Biochemist: The target is an outer membrane beta-barrel domain protein from Gammaproteobacteria, possibly just one domain of it, and the binder is a 63-residue minibinder.

Target: MRKSYMLVLGACFLSASALAEGRGWVFFPAFKEGWNPHFTFAATAGYMDPDSSLGDADTTWGLQLSLDCPWFMPPKGAIRQVFNYNAYEDGKLTLQTIEMNPRYFMTITPGLILGIGPGIGYVIADADVGRDANMWALQVGADLEYRYEHLFLGLSARYQHTQQERVGIDDEGADNWLTLLKAGITF

Starting binder: DREAELQVQISVLSQFIIFKIMILVVMAGTGSPEEREKIARELREDMAELRRLVEELERVRSQ

Predicted starting complex, target first:
């Protein structure tokens, strides 16, 4: 099953790369002289609304690391890899998520960028009663980010669809919306 | 365009490898031993495949 997802994602990237090859894409920009990843480390706080009988919408906290994609650089805009850890707890349900969210960013005005993209996630769901589950997930989301010198601020929202494993007694999966404020530094 | 195919495959696989390492770090404190071993086994398989792909890319480039 997991190998099938890798093949599908690989096929999608191969198709896009073949179409874009003559249009100025750069592969492996991390190996080019002068490449700057713009590492950004941020703390996040926000709000998660899970589709679950075990927990209500509640506040969350997390950490984010992001960088310019070391594998692909488009001719316009930028691709950034965004790695999230997020912790949600509402009495009966704990969700820890780890996410990898590539985002295609467009510049709105100097210092302000807007990005969208898909992602993959891994959800560790602990229920007070019944079954726990570890679930792979897919998500789609958008980010608005502001950078000035080393200062980083951002907003994001994403929808996540998890594997529909049993959680607690009667729930399947932990599909959710997550909205975040982000604050940190860019190196 | 075999070189480009390999570059994409290496890129995608590298991203999954990094992601699984992050999962294992989080699971060190909270995950079940069975799930942790499953992810670790997948990571070892992915690293072996990455080695294979890199070697193949080097062969293609040396032609």
């Amino acid at each position: 099953m997991r190998k099938s997802y890798m093949l599908v994602l690989g096929a999608c990237f191969l198709s896009a790369s073949a179409l874009a090859e003559g249009r100025g894409w750069v592969f492996f920009p991390a190996f080019k002289e002068g490449w700057n990843p713009h590492f950004t480390f941020a703390a996040t706080a926000g709000y998660m609304d899970p589709d679950s009988s075990l927990g209500d919408a509640d506040t969350t906290w997390g950490l984010q690391l992001s960088l310019d994609c070391p594998w692909f650089m488009p001719p316009k805009g930028a691709i950034r890899q965004v790695f999230n850890y997020n912790a949600y707890e509402d009495g009966k349900l704990t969700l820890q998520t780890i996410e990898m969210n590539p985002r295609y960013f467009m510049t709105i005005t100097p210092g302000l960028i807007l990005g969208i993209g898909p992602g993959i996630g891994y959800v560790i769901a602990d229920a007070d009663v019944g079954r726990d589950a570890n679930m792979w997930a897919l998500q789609v989301g958008a980010d608005l980010e502001y950078r000035y010198e080393h200062l980083f601020l951002g907003l994001s929202a994403r929808y996540q669809h998890t594997q529909q494993e049993r959680v607690g007694i009667d729930d399947e999966g932990a599909d959710n919306w997550l909205t975040l404020l982000k604050a940190g530094i860019t190196f | 365009d075999r070189e480009a195919e390999l570059q994409v495959q290496i890129s995608v696989l590298s991203q999954f490898i990094i992601f699984k390492i992050m999962i294992l770090v989080v699971m060190a404190g909270t995950g079940s031993p069975e799930e942790r071993e499953k992810i670790a086994r997948e990571l070892r398989e992915d690293m072996a495949e990455l080695r294979r792909l890199v070697e193949e890319l080097e062969r293609v480039r040396s032609q």

Where is the site?

Structural biologist: It spans barrel strands bearing target F83, I98, Y122 and W136, loops bearing F28 and W71, and a helical stretch near the N-terminus. The binder's first helix lies across this largely hydrophobic surface, with its second alongside. All structures and binding changes here are computed, not measured.

Biochemist: Round one changes F to Y at position 19 and E to H at position 35. What happens?

Structural biologist: Predicted affinity falls, so the starting design remains the baseline. Binder F19 nestles among target I98, M100, I120, Y122 and W136, where an extra hydroxyl may fit poorly, and E35 touches target N134. The variant has no reliable pose to separate the two effects.

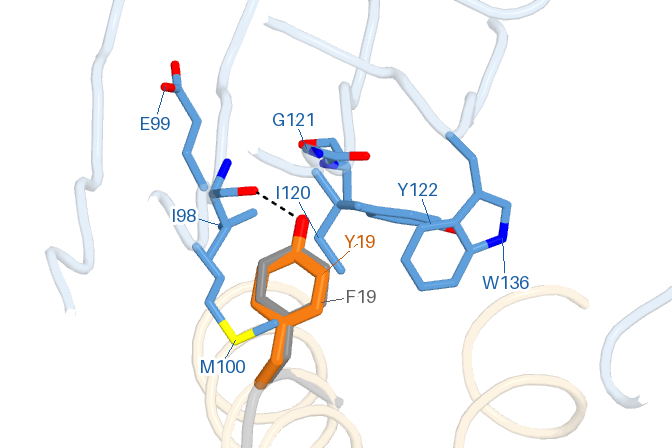
F to Y at position 19 near target I98, M100 and W136, with the old side chain gray, the new one orange and target residues blue. Each close-up shows one of several predicted models, with close polar atoms joined by dashes; the text follows the consensus of the predictions, so the two can differ.

Biochemist: What about S to G at position 11 with K to H at position 20?

Structural biologist: The calculation strongly favors them, and this becomes the baseline. Binder S11 rests on target W71 and F72, which glycine only grazes. H20 keeps lysine's contact with target W136 and adds R2. Binder E42 gains a salt bridge to that arginine, and F16 reaches target Y5. Removing lysine's positive charge may let the arginine approach.

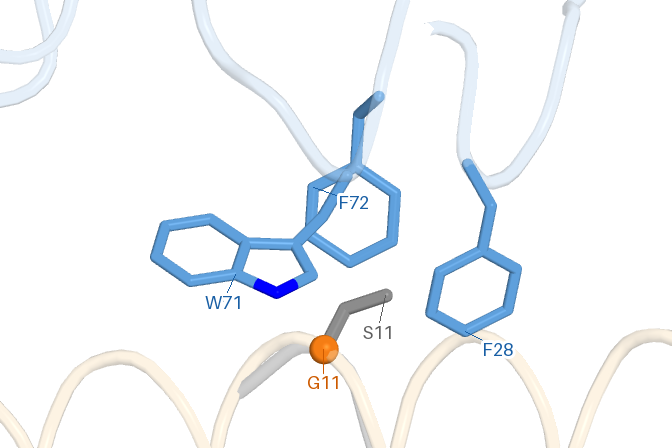
S to G at position 11, beside target F28, W71 and F72.

Biochemist: And F to Y at position 19, now with D to E at position 46?

Structural biologist: That is predicted to weaken binding sharply, and no dependable pose emerges. In the baseline, binder D46 pairs with target R2; glutamate keeps the charge but lengthens the reach. Tyrosine appears in two losses, which casts suspicion on it without isolating it.

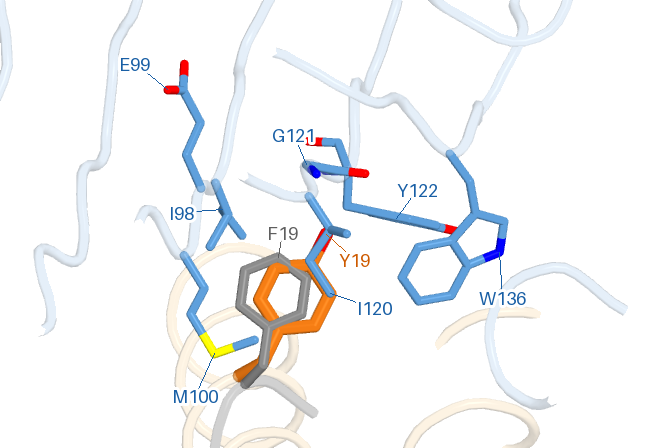
F to Y at position 19, among target I98, I120, Y122 and W136.

Biochemist: Next comes I to L at position 23, with E to H at position 35.

Structural biologist: The pair is expected to hurt. Binder L23 adds target I98 to its contacts with Y122 and W136, and H35 hydrogen-bonds to target N134. However, binder M22 loses target I98 and V26 loses Y85. Leucine's different branching may unsettle its neighbors.

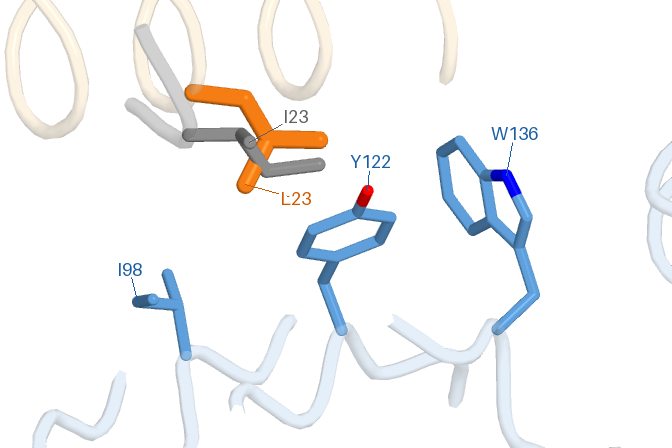
I to L at position 23, against target I98, Y122 and W136.

Biochemist: How do S to T at position 14 and I to V at position 23 fare?

Structural biologist: This variant is less likely to bind, by the model. Binder T14 touches target W71 just as serine does. V23, one carbon shorter, keeps target Y122 but loses W136, and binder F16 slips off Y5. The shorter reach is a plausible cause.

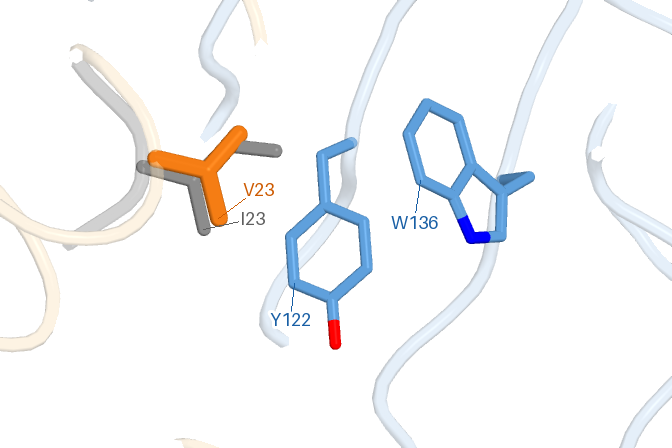
I to V at position 23, with target Y122 and W136.

Biochemist: Suppose we change I to L at position 10 and I to F at position 23?

Structural biologist: Predicted affinity falls steeply, with no trustworthy placement. Binder I10 normally leans on target F28, and I23 on Y122 and W136. A rigid phenyl ring may crowd the latter pair, though the leucine could contribute too.

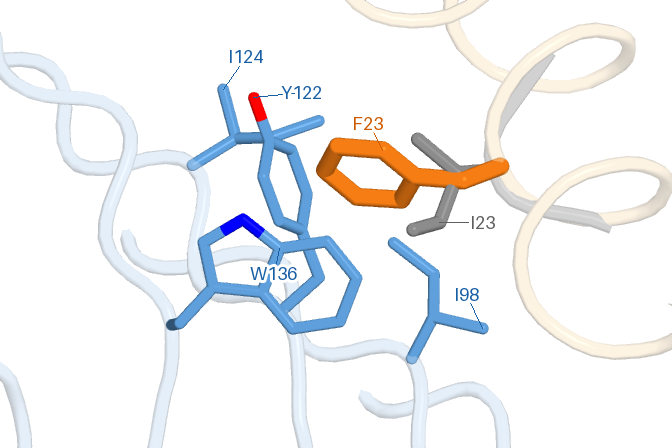
I to F at position 23, overlaid on the earlier pose near target I98, Y122, I124 and W136.

Biochemist: What follows from L to V at position 13 and E to A at position 35?

Structural biologist: Predicted affinity rises, and both mutations enter the baseline. Each trims a peripheral contact: binder 13 loses its faint touch on target M6, and A35 only brushes N134. Binder F16 trades target L9 for M100 and W136, while M22 loses I98. The helix may seat better, but the contacts give no clear explanation.

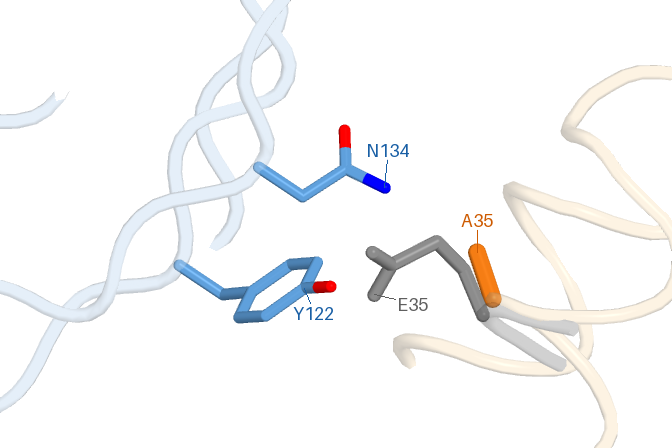
E to A at position 35, near target Y122 and N134.

Biochemist: Now take I to V at position 18 and F to H at position 19.

Structural biologist: They are heavily disfavored by the calculation, and the pose is uncertain. Binder I18 lies against target W71 and F83, with F19 in the neighboring hydrophobic patch. Both replacements offer less nonpolar surface, which may be too costly on this baseline.

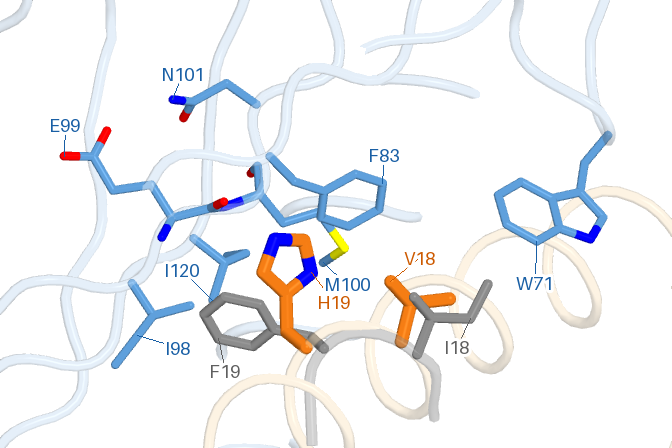
I to V at position 18 and F to H at position 19, overlaid on the earlier pose near target W71, F83, I98 and M100.

Biochemist: What of H to K at position 20, alongside V to T at position 54?

Structural biologist: Binding is predicted to weaken. Binder 54 has no consistent target contact either way. The restored K20 keeps target W136 but loses R2, and binder V12, F16 and F19 each shed a contact. That fits the idea that lysine suits the nearby arginine poorly, although threonine could disturb the second helix.

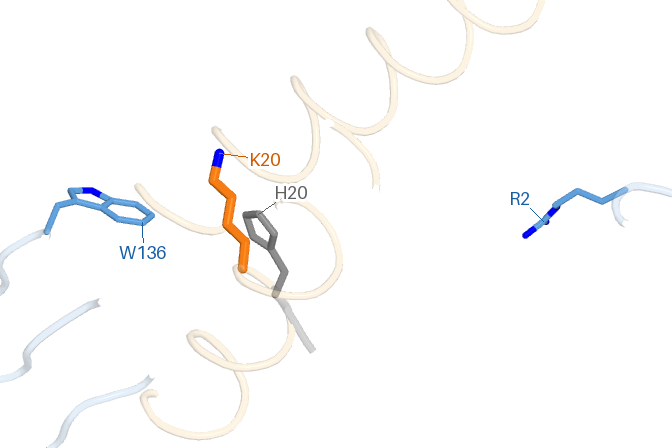
H to K at position 20, beside target R2 and W136.

Biochemist: And V to S at position 8 with I to L at position 39?

Structural biologist: These are expected to hurt a great deal. Binder V8 fits against target G10, L14 and F72, whereas small, polar serine only skims that area. L39 keeps target Y122 and adds W136, but binder F16 loses Y5 and M100. Binder D1 also comes near target E21, a like charge. Losing valine's hydrophobic contact may let the helix shift.

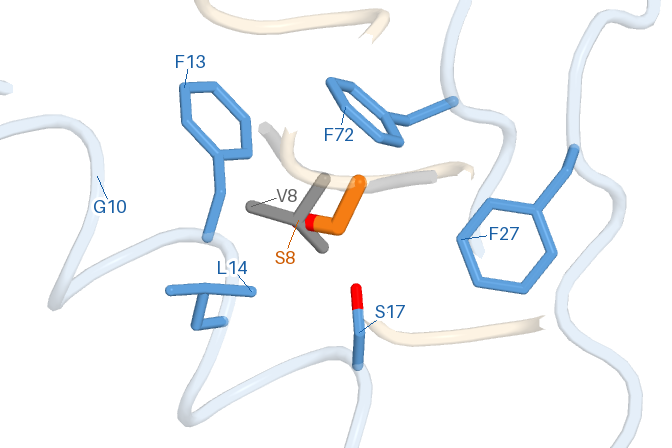
V to S at position 8, near target G10, F13, L14 and F72.

Biochemist: This round combines V to F at position 8, Q to H at position 15, F to K at position 19 and D to F at position 46. The result?

Structural biologist: The design is far less likely to bind, by the model, and has no convincing pose. It enlarges binder 8, replaces Q15, which hydrogen-bonds to target Q81, puts a charge at a hydrophobic patch and removes an acid paired with target R2. Any of these could matter.

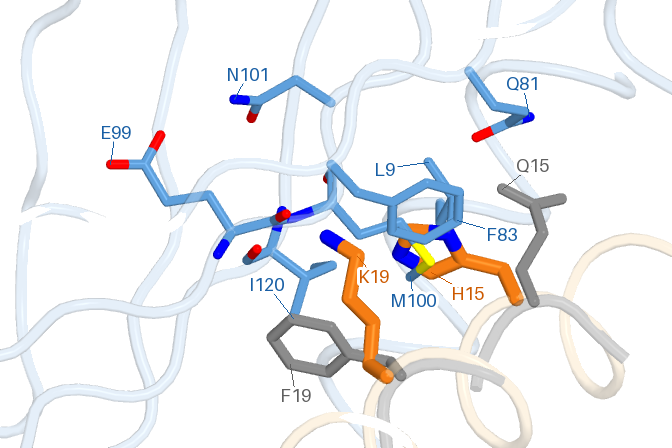
Q to H at position 15 and F to K at position 19, overlaid on the earlier pose near target Q81, F83, M100 and I120.

Biochemist: How about A to V at position 4, I to V at position 18, F to H at position 19 and S to K at position 32?

Structural biologist: Together they are predicted to strengthen binding, and all four join the baseline. Binder V4 settles on target F27, which alanine only grazes, and loop residue K32 gains a salt bridge to target D132. V18 retains target W71 and F83. H19 gives up E99, Y122 and W136 but hydrogen-bonds to the backbone of target I98, while binder F16 loses W136.

Biochemist: Aren't V18 and H19 the mutations from round eight?

Structural biologist: Yes, on the same baseline, so adding V4 and K32 reverses the predicted outcome. They may secure both ends of the first helix, though their separate shares are unknown.

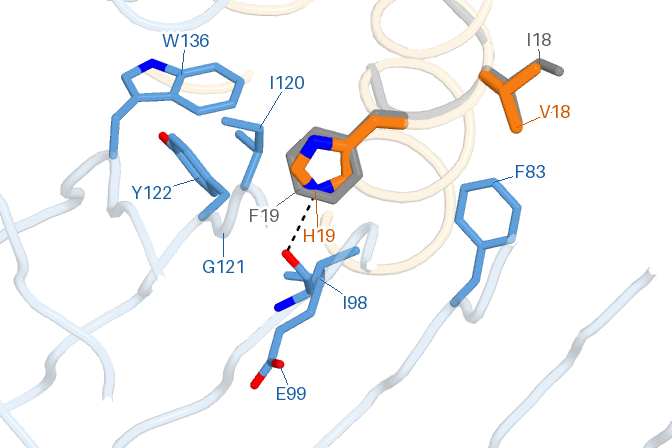
I to V at position 18 and F to H at position 19, with target F83, I98, Y122 and W136.

Biochemist: What do E to M at position 42 and E to Q at position 45 do?

Structural biologist: Predicted affinity falls markedly, leaving no credible pose. Both binder glutamates form salt bridges with target R2, which neutral replacements cannot do. Lost charge pairing is the likely reason.

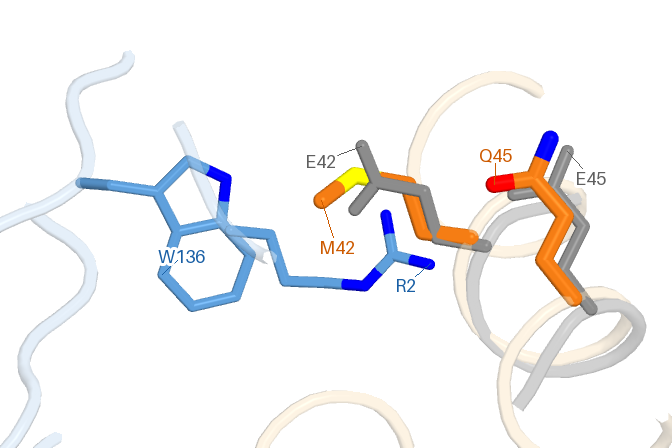
E to M at position 42 and E to Q at position 45, overlaid on the earlier pose by target R2 and W136.

Biochemist: And V to M at position 8 with E to Q at position 42?

Structural biologist: The calculation strongly disfavors this pair too, and cannot place the binder reliably. Methionine may be too long for valine's spot against target G10, F13 and L14. Glutamine keeps roughly glutamate's shape but lacks the charge for target R2.

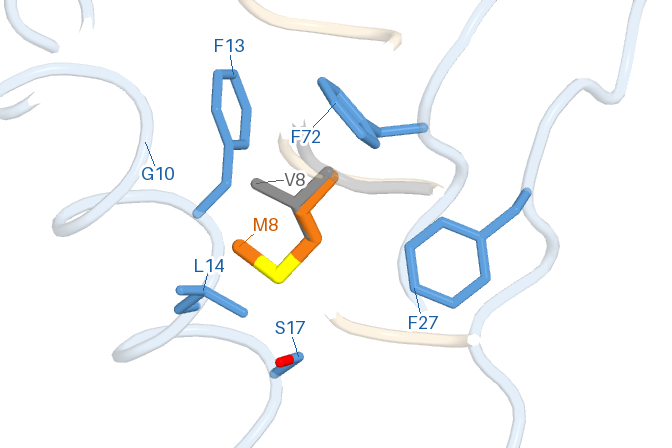
V to M at position 8, overlaid on the earlier pose near target G10, F13 and L14.

Biochemist: Consider Q to M at position 7, G to M at position 11, V to Y at position 12 and F to S at position 16.

Structural biologist: That set is predicted to weaken binding greatly. Binder M7 keeps target F27 and F28, and M11 presses on W71 and F72. But Y12 trades target M6 and L9 for G10, and S16 retains only Y5, losing R2, M6, M100 and I120. Binder V4 leaves target F27, V8 leaves G10, and the Q15 hydrogen bond disappears. Added bulk and a missing ring may together displace the helix.

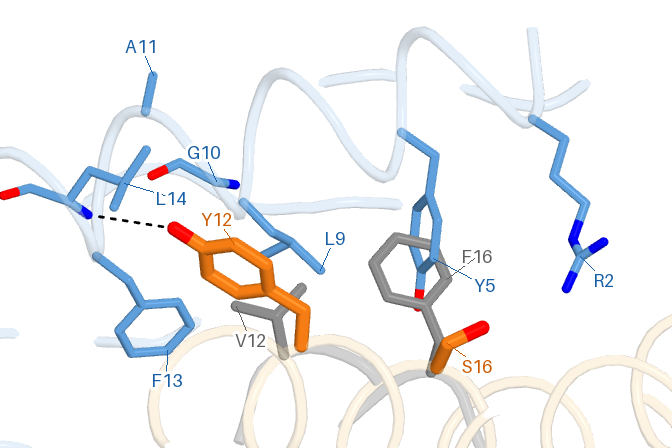
V to Y at position 12 and F to S at position 16, near target Y5, L9 and G10.

Biochemist: What about V to R at position 8, H to S at position 20, E to D at position 45 and D to E at position 46?

Structural biologist: They are expected to hurt badly, and no firm pose results. Arginine brings bulk and charge to valine's hydrophobic spot. Serine removes the ring touching target R2 and W136, and the swapped acids may misalign their salt bridges to R2. None can be singled out.

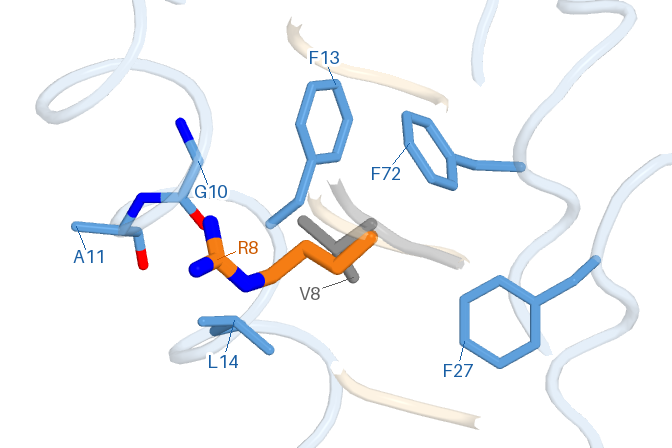
V to R at position 8, overlaid on the earlier pose near target G10, F13 and L14.

Biochemist: Which design comes out best overall?

Structural biologist: The one from round twelve, carrying V4, G11, V13, V18, H19, H20, K32 and A35. The calculation strongly favors it over the start, and its interface is confidently modelled.

Final binder: DREVELQVQIGVVSQFIVHHIMILVVMAGTGKPEAREKIARELREDMAELRRLVEELERVRSQ

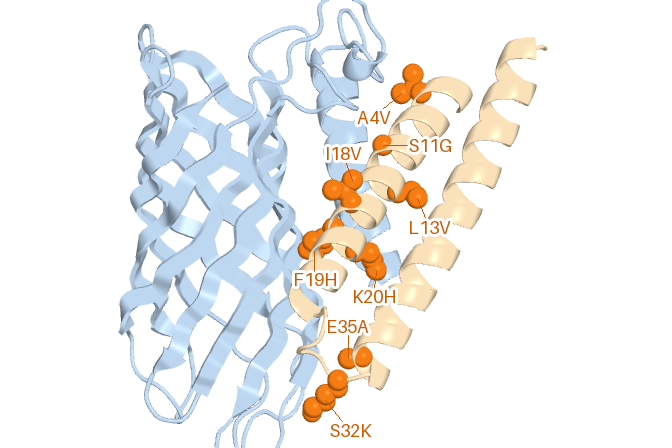
The final complex, with the target pale blue, the binder pale orange and side chains that differ from the start as orange spheres.

Biochemist: So what does this target want from a binder?

Structural biologist: The predictions favor a closely fitted, mostly hydrophobic first helix: compact valines at binder positions 4, 8 and 12, little bulk at 11, an aromatic F16 linking the target's helix and barrel, and I23 against target Y122 and W136. Polar groups have specific partners, with binder Q15 meeting target Q81 and K32 meeting D132. Binder H20 and the acids at 42, 45 and 46 surround target R2. Position 19 takes phenylalanine, or histidine when V4, V18 and K32 accompany it.

Since mutations always come in groups, the warnings are inferences. The predictions disfavor larger or polar residues at 8, tyrosine or lysine at 19, lysine at 20, reshaping I23, shrinking F16 and neutralizing the acids facing target R2.